# Changing a nanobody step by step against an EfeO-type cupredoxin-like protein

The target was an EfeO-type cupredoxin-like domain-containing protein from Pseudomonadota.

Target sequence, possibly a single domain: MLMLFLIATDVVAQTPEFEIEIREHLFYPSELRIPAGQKIKLIIRNLDATPEEFESYELNREKVIVGNSQGIVFIGPLKAGEYPFFGEFNPKTAQGKVIVE

Starting nanobody, numbered sequentially: QVQLQESGGGLVQPGGSLRLSCAASGFTFSDYYMSWVRQAPGEGREWVSYISPDGSYIYYADSVKGRFTIARDNVKNTLYLLMDSLKSDDTAVYYCARLDVNDDDDTPRGQAIVWGQGTQVTVSS

Predicted complex (target, then binder):
Amino acid sequence: MLMLFLIATDVVAQTPEFEIEIREHLFYPSELRIPAGQKIKLIIRNLDATPEEFESYELNREKVIVGNSQGIVFIGPLKAGEYPFFGEFNPKTAQGKVIVE
Amino acid sequence: QVQLQESGGGLVQPGGSLRLSCAASGFTFSDYYMSWVRQAPGEGREWVSYISPDGSYIYYADSVKGRFTIARDNVKNTLYLLMDSLKSDDTAVYYCARLDVNDDDDTPRGQAIVWGQGTQVTVSS
């Protein structure tokens, strides 16, 4: 790669990727910062054995990730702001937000 | 229209067996993870088991391991739960659920999990 080239010089060649882990029914990070105005690829890794959802009314997204697997959720382009998300099956613990700036 | 119809619930004595079925229609059954979820009175929902589209990966809750068997028949579009050695703690409504795990950014909210109507299992002497 141009692997030493961590950011493509032509940003239209790559969709920015961000990762969220689920473990012990919590999202890590619970606050994820992403740039405004771009399509974003979220990679959600579920390290718990039970399924979980990544769900957000504001993002209009709902994705089930089965245990010990990952899922991909595309979001944006988004305007600056905060976009809460939660896990439907553990709603008291599995909470977070996407902060778009 | 996606439909899931459970059957096979009923009243059984402790130590008994039941076989639940879930007939699926309105979608390509073999493309989806399928699952059983139960809810006891006054409790939250508990994942009992789920199975991958081709049957190659299976999860069981610790509370049912060794007693319950999930299976799917992708020709008949039917999901099964064979329950052996039933205990009073297994008393619940059992729901069949389709899990959409596809990486697709045009899936509307409200379609990630499709639920059946449920079938009651009661384990009582």
């Amino acid at each position: 790669m141009l692997m030493l080239f961590l950011i493509a010089t032509d940003v239209v060649a790559q969709t920015p990727e961000f990762e969220i882990e689920i473990r012990e029914h919590l999202f890590y990070p619970s606050e994820l910062r992403i740039p405004a105005g771009q399509k974003i690829k979220l990679i959600i890794r579920n390290l718990d054995a039970t399924p979980e959802e990544f769900e957000s009314y504001e993002l209009n997204r709902e994705k089930v990730i089965v245990g010990n697997s990952q899922g991909i959720v595309f979001i944006g382009p988004l305007k600056a702001g905060e976009y809460p998300f939660f896990g439907e099956f553990n709603p008291k613990t599995a909470q977070g937000k996407v902060i778009v700036e | 229209q996606v439909q899931l119809q459970e059957s096979g619930g009923g009243l059984v004595q402790p130590g008994g067996s039941l076989r639940l079925s879930c007939a699926a229609s309105g979608f390509t059954f073999s493309d989806y993870y399928m699952s059983w979820v139960r809810q006891a009175p006054g409790e939250g929902r508990e994942w009992v088991s789920y199975i991958s589209p081709d049957g190659s990966y299976i999860y069981y809750a610790d509370s049912v391991k060794g007693r319950f068997t999930i299976a799917r028949d992708n020709v008949k579009n039917t999901l099964y739960l064979l329950m052996d050695s039933l205990k009073s703690d297994d008393t619940a409504v059992y729901y069949c659920a389709r899990l959409d795990v596809n990486d697709d950014d045009d899936t509307p909210r409200g379609q990630a999990i499709v639920w059946g109507q449920g079938t009651q299992v009661t384990v009582s002497s």

All structures and binding changes were computed by prediction, and none was measured in the lab.

## Step 1: D105Q and R109T

In the binder's CDR3 loop, D105 rested against target F74, while R109 formed a salt bridge with target E55 and lay along Y57, N60, R61 and E62. Following D105Q and R109T, predicted binding was about as strong as before, so the starting nanobody remained the working design.

Q105 only grazed target F74, and T109 hydrogen-bonded to the backbone of target E62. That bond, or the removal of D105, may have offset the loss of arginine.

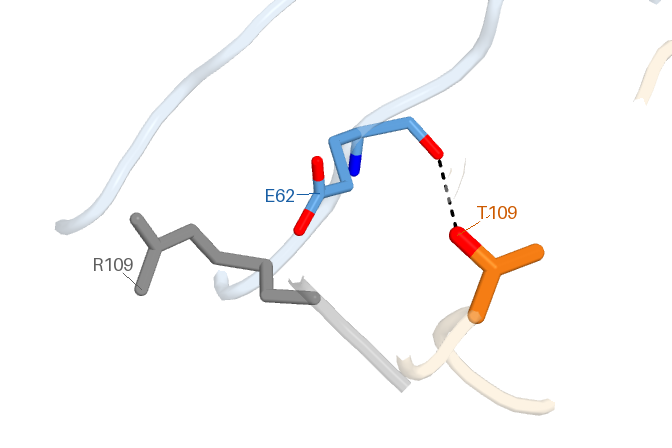
R109T near target E62, with the old binder laid onto the new pose (old side chain gray, new orange, target residues blue). Here and below, any dashes link polar atoms that lie close in one sampled model; the text counts only contacts that most of the models share.

## Step 2: Y57T and A112S

The binder's Y57, in CDR2, brushed target G67 and N68, and A112 in CDR3 sat against target E62. The Y57T/A112S variant was built from the working design. It was predicted to be neither stronger nor weaker, and was set aside.

T57 had no lasting contact, and S112 hydrogen-bonded to the backbone of target E62. Gains and losses elsewhere, including a broken salt bridge to target K63, may have cancelled out.

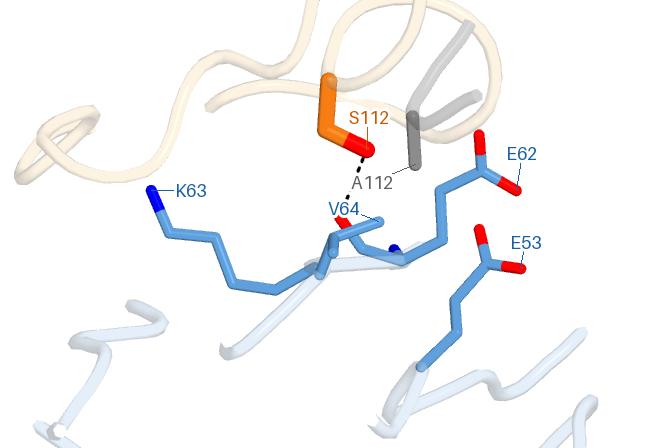
A112S beside target E53, E62, K63 and V64.

## Step 3: Y33W and R109L

Binder Y33, in CDR1, leaned on target V66, and R109 paired with target E55. Think of Y33W with R109L as a predicted downgrade to binding; neither was kept.

The variant could not be placed reliably on the target. Leucine cannot form a salt bridge, but the bulkier tryptophan may also have contributed.

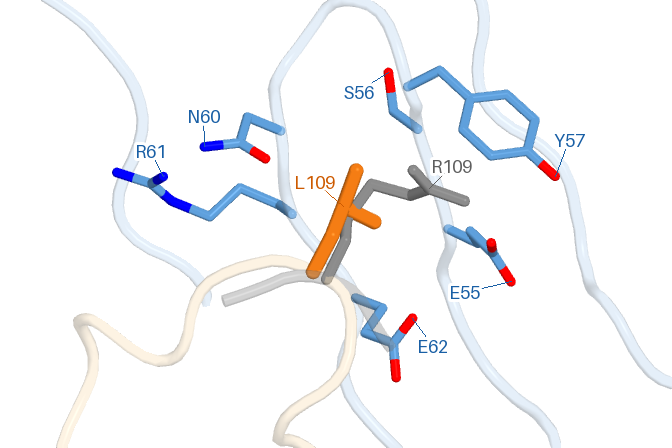
R109L with target E55, Y57 and N60 to E62.

## Step 4: V101W

In CDR3, V101 touched target V64 and hydrogen-bonded through its backbone to target K63. Once V101W was made, the binder was expected to grip more loosely than the working design, so valine stayed.

No dependable binding arrangement emerged. Tryptophan may have been too large for a position so close to the target.

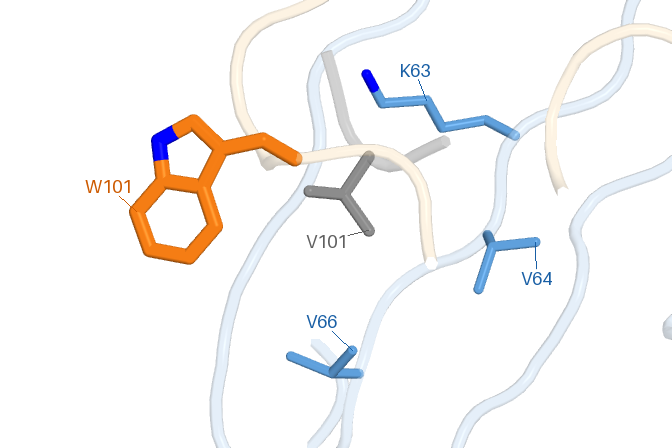
V101W near target K63, V64 and V66.

## Step 5: N102R and T107S

Also in CDR3, the backbone of N102 hydrogen-bonded to target K63, while T107 had no stable contact. Following N102R and T107S, the binder was predicted to bind more strongly, and it became the working design.

R102 kept its backbone bond, S107 formed a backbone-to-backbone hydrogen bond with target E62, and the backbone of binder D106 bonded to target R61. The smaller serine may have let the loop settle against this target strand, though neither change was tested alone.

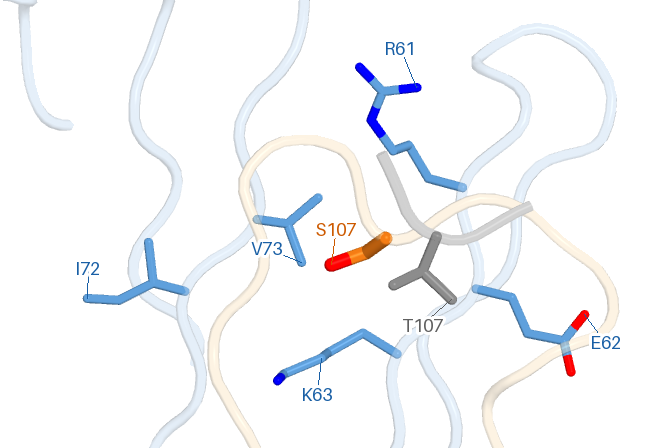
T107S alongside target R61, E62, K63 and I72.

## Step 6: D100L and R109T

D100 in CDR3 skimmed target V64, and R109 still reached target E55 and the surface around it. The D100L/R109T variant, built from the working design, was a much weaker binder in the prediction and was dropped.

L100 gained nothing, T109 scarcely met target E62, and binder D103 lost its bonds to target K63 and I72. R109T had been tolerated in step 1, so its effect may have depended on the surrounding loop, or D100L may have done the damage.

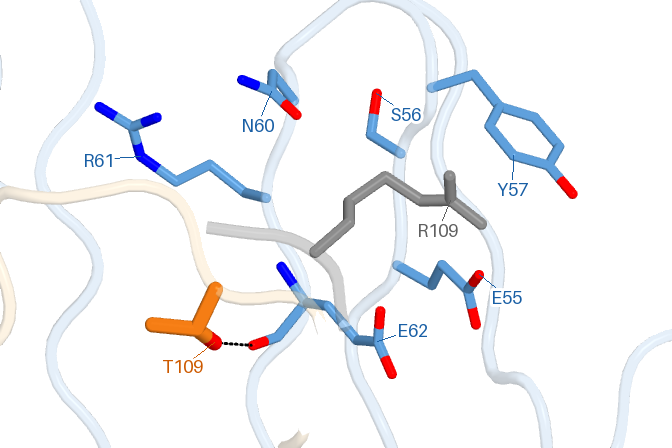
R109T facing target E55, Y57 and N60 to E62.

## Step 7: A112R and I113K

Near the end of CDR3, A112 lay against target E62 and V64, and I113 against target V64 and F89. Think of A112R with I113K as a large downgrade to predicted binding; both were discarded.

K113 formed salt bridges with target E53 and E62, but R112 found no steady partner, and binder V101 and D103 lost bonds to target K63. Fitting arginine into alanine's space may have displaced the loop.

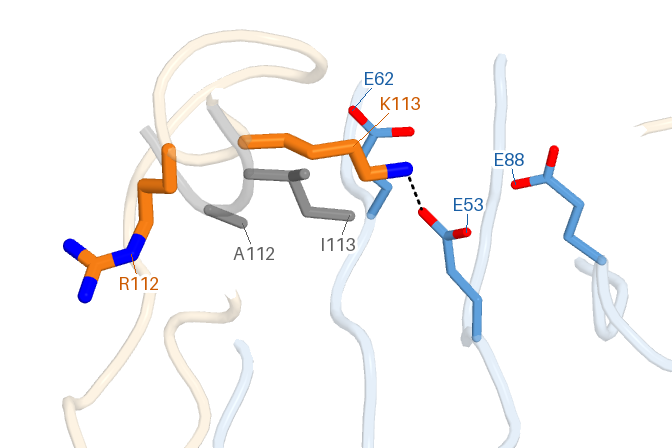
A112R and I113K near target E53, E62 and E88, with the old binder laid onto the new pose.

## Step 8: D105S

Binder D105 now made only glancing contact with target F74. Once D105S was made, the binder was predicted to grip more tightly, and the change joined the working design.

S105 had no lasting contact itself, but binder D103 now nestled against target G71. The benefit was probably indirect: removing a charge from a run of aspartates may have eased repulsion within the loop.

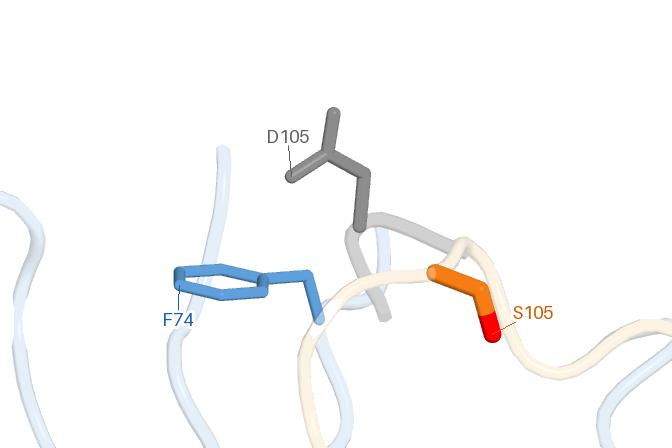
D105S near target F74.

## Step 9: G55S and I113K

G55 in CDR2 had no regular target contact, while I113 touched target E53, V64 and F89. Following G55S and I113K, modelled binding was weaker, and the working design stood.

K113 kept those contacts and added salt bridges to target E53, E62 and E88, while S55 remained unengaged. These contacts did not explain the loss. Replacing glycine may have strained CDR2.

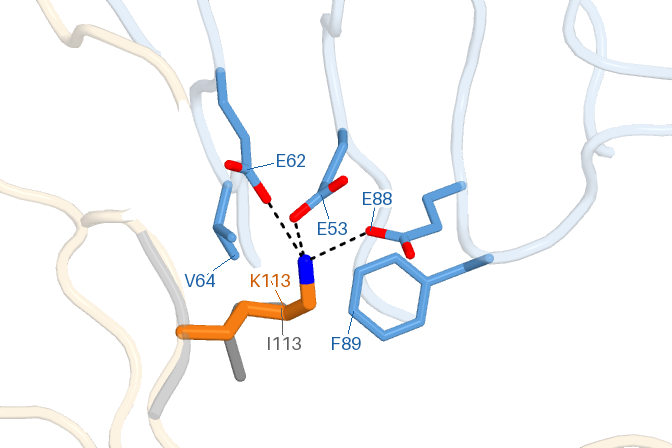
I113K among target E53, E62, V64, E88 and F89.

## Step 10: S107E

Binder S107 paired backbones with target E62 and rested on K63. The S107E variant was made from the working design. It was predicted to be far weaker and was rejected.

E107 only brushed target N60 and R61, and binder D103 lost its salt bridge to target K63. A longer, charged side chain probably prevented the close approach that backbone pairing requires.

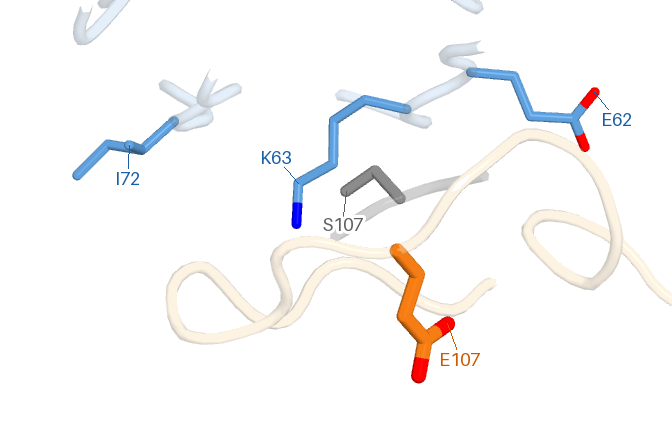
S107E with target E62, K63 and I72.

## Step 11: A112T and I113K

Binder A112 sat on target E62, and I113 on target E53, V64 and F89. Think of A112T with I113K as a major downgrade to computed binding; the pair was not kept.

T112 hardly reached target E62. K113 bridged to target E53 and E62, but binder V101 and D103 lost bonds to target K63. As in step 7, enlarging residue 112 may have unseated the loop.

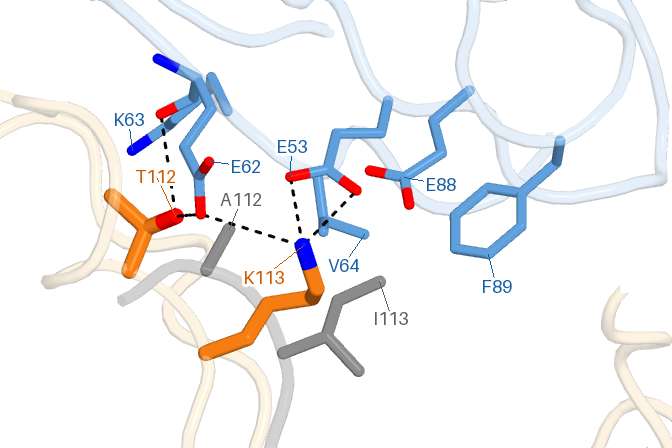
A112T and I113K near target E53, E62, K63 and F89.

## Step 12: A112T

This step changed only A112, the alanine against target E62. Once A112T was made, the binder was expected to hold far more loosely, so alanine stayed.

T112 gained hydrogen bonds to target E53 and E62, yet the backbones of binder D106 and R109 lost theirs to target R61 and N60. Since serine had been tolerated in step 2, threonine's branching was a plausible cause. New local bonds apparently could not repay the disruption along the loop.

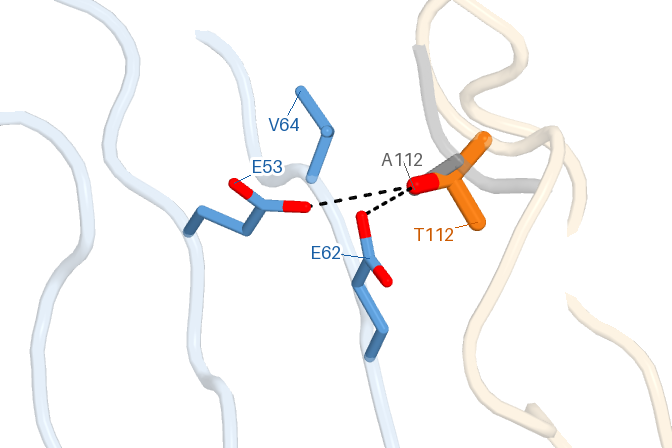
A112T beside target E53, E62 and V64.

## Step 13: R109V

Binder R109 bridged to target E55, lay across Y57 and N60 to E62, and bonded to N60 through its backbone. Following R109V, the binder was predicted to bind much more weakly, and arginine was retained.

V109 touched only target N60, and backbone bonds to target R61 and K63 disappeared elsewhere. Valine has neither arginine's reach nor its charge, which this version of the loop appeared to need.

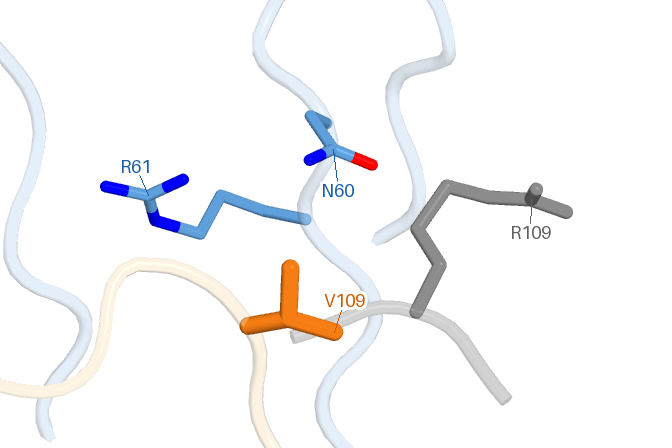
R109V near target N60 and R61, with the old binder laid onto the new pose.

## Step 14: V101T and S107Y

Binder V101 and S107 made backbone hydrogen bonds to target K63 and E62, respectively. The V101T/S107Y variant, built from the working design, was the weaker binder by prediction and was left behind.

T101 rested on target V64 without the former bond, and Y107 merely grazed target R61. Crowding at 107 would fit step 10, although V101T may have shared the blame.

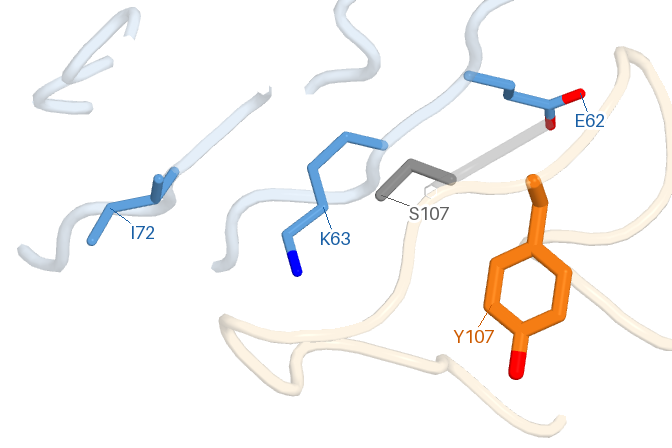
S107Y with target E62, K63 and I72.

## Step 15: R102P

Binder R102 engaged target K63 through its backbone. Think of R102P as a steep downgrade to predicted binding; it was not adopted.

P102 made no stable contact, and the loop shifted, bringing binder D104 to target I72 and binder D106 to target K39 and F74. Proline restricts the backbone and lacks an amide hydrogen, so it probably could not support the earlier loop shape.

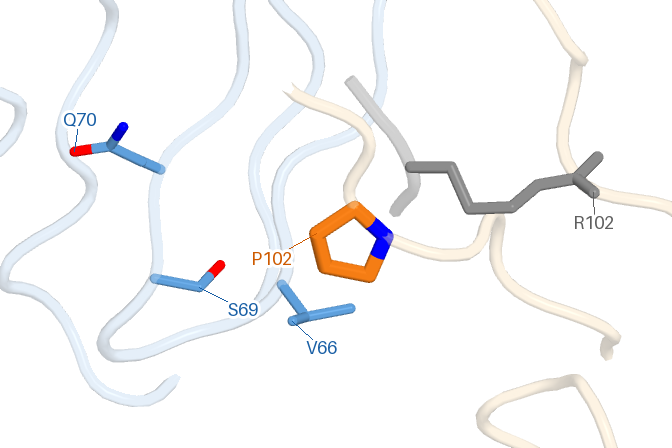
R102P near target V66, S69 and Q70, with the old binder laid onto the new pose.

## Step 16: R102T and R109Q

Binder R102 bonded to target K63, and R109 spanned the patch around target E55. Once R102T and R109Q were made, the modelled grip was looser than the working design's, so both arginines stayed.

T102 preserved the backbone bond, whereas Q109 lost steady contact, and binder S107 and G110 lost their bonds to target E62. This suggested that the uncharged glutamine was the costlier change.

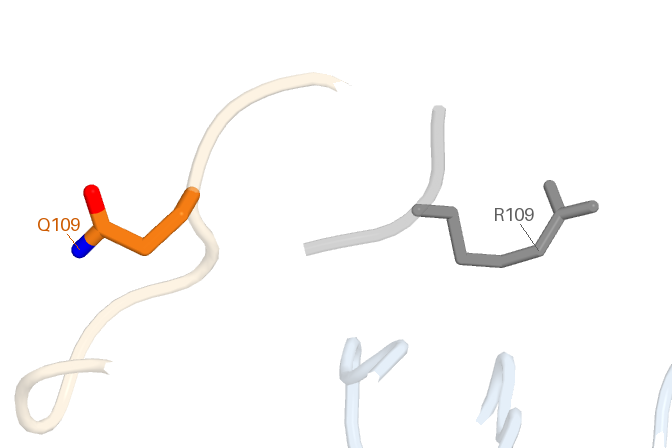
R109Q, with the old binder laid onto the new pose and no target residue close enough to draw.

## Step 17: Y59L and D103L

Y59 in CDR2 covered target A49 and T50. D103 in CDR3 formed a salt bridge with target K63, touched G71 and I72, and bonded to the I72 backbone. Following Y59L and D103L, predicted binding was far weaker, and both were discarded.

Each leucine made only faint contact. Leucine offers neither aspartate's polar bonds nor tyrosine's broad ring, so either loss could have mattered.

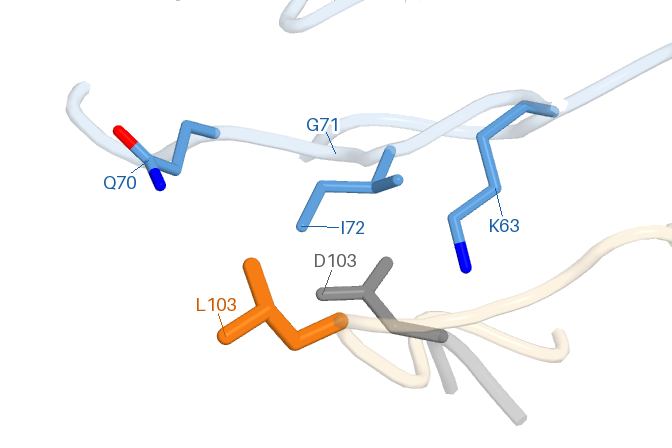
D103L near target K63, Q70, G71 and I72.

## Step 18: S107T and Q111G

In CDR3, S107 paired backbones with target E62, which Q111 touched lightly. The S107T/Q111G variant was derived from the working design. It was computed to be the weaker binder and was dropped.

G111 still skimmed target E62, but T107 lost the pairing and only brushed target N60 and R61. This mirrored step 5 and suggested a preference for serine, though glycine's flexibility may also have played a part.

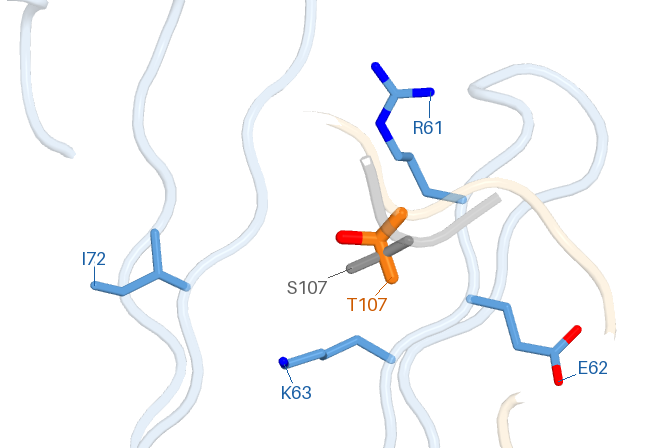
S107T alongside target R61, E62, K63 and I72.

## Step 19: M34D and I113K

M34 in CDR1 had no steady partner on the target, and I113 lay against target E53, V64 and F89. Think of M34D with I113K as a predicted upgrade to binding; both entered the working design.

D34 stayed out of the interface. K113 rested on target E53 and F89 and formed salt bridges with E53, E62 and E88, a natural match for this acidic patch. Yet the same bridges had accompanied a loss in step 9, so the contacts did not explain the difference, and neither change could take sole credit.

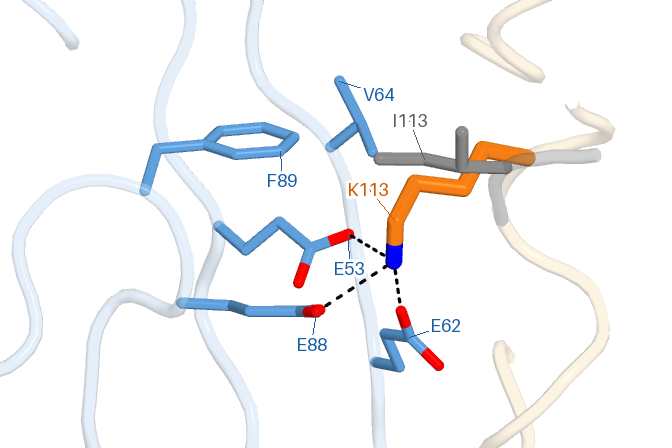
I113K among target E53, E62, V64, E88 and F89.

## The resulting design

The best design carried M34D, N102R, D105S, T107S and I113K. It was predicted to bind far better than the starting nanobody, with a confidently modelled interface.

Final sequence: QVQLQESGGGLVQPGGSLRLSCAASGFTFSDYYDSWVRQAPGEGREWVSYISPDGSYIYYADSVKGRFTIARDNVKNTLYLLMDSLKSDDTAVYYCARLDVRDDSDSPRGQAKVWGQGTQVTVSS

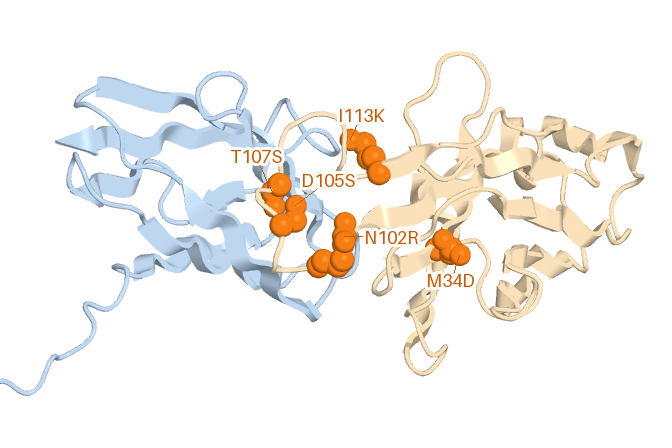
The whole final complex, with the target pale blue, the binder pale orange and the side chains that differ from the start as orange spheres.

## What this target wants from a binder

The predictions favored a CDR3 lying closely along target N60 to V64, held by backbone hydrogen bonds from binder positions 101, 102, 106, 107, 109 and 110. Small residues appeared to support that fit: serine at 105 and 107, and alanine at 112.

They also favored complementary charges, with binder D103 facing target K63 and binder R109 facing target E55. Lysine at 113 matched target E53, E62 and E88, but came out ahead only alongside M34D. Outside CDR3, the binder's aromatic Y33, W47, Y50 and Y59 covered target A49 to P51, V66 and F89, though none was tested alone.

The predictions disfavored tryptophan at 101, proline at 102, anything larger than serine at 107, and branched or long side chains at 112. Variants lacking D103 or R109 usually fared worse too. Above all, they argued against gaining a side-chain contact at the expense of the loop's backbone bonds.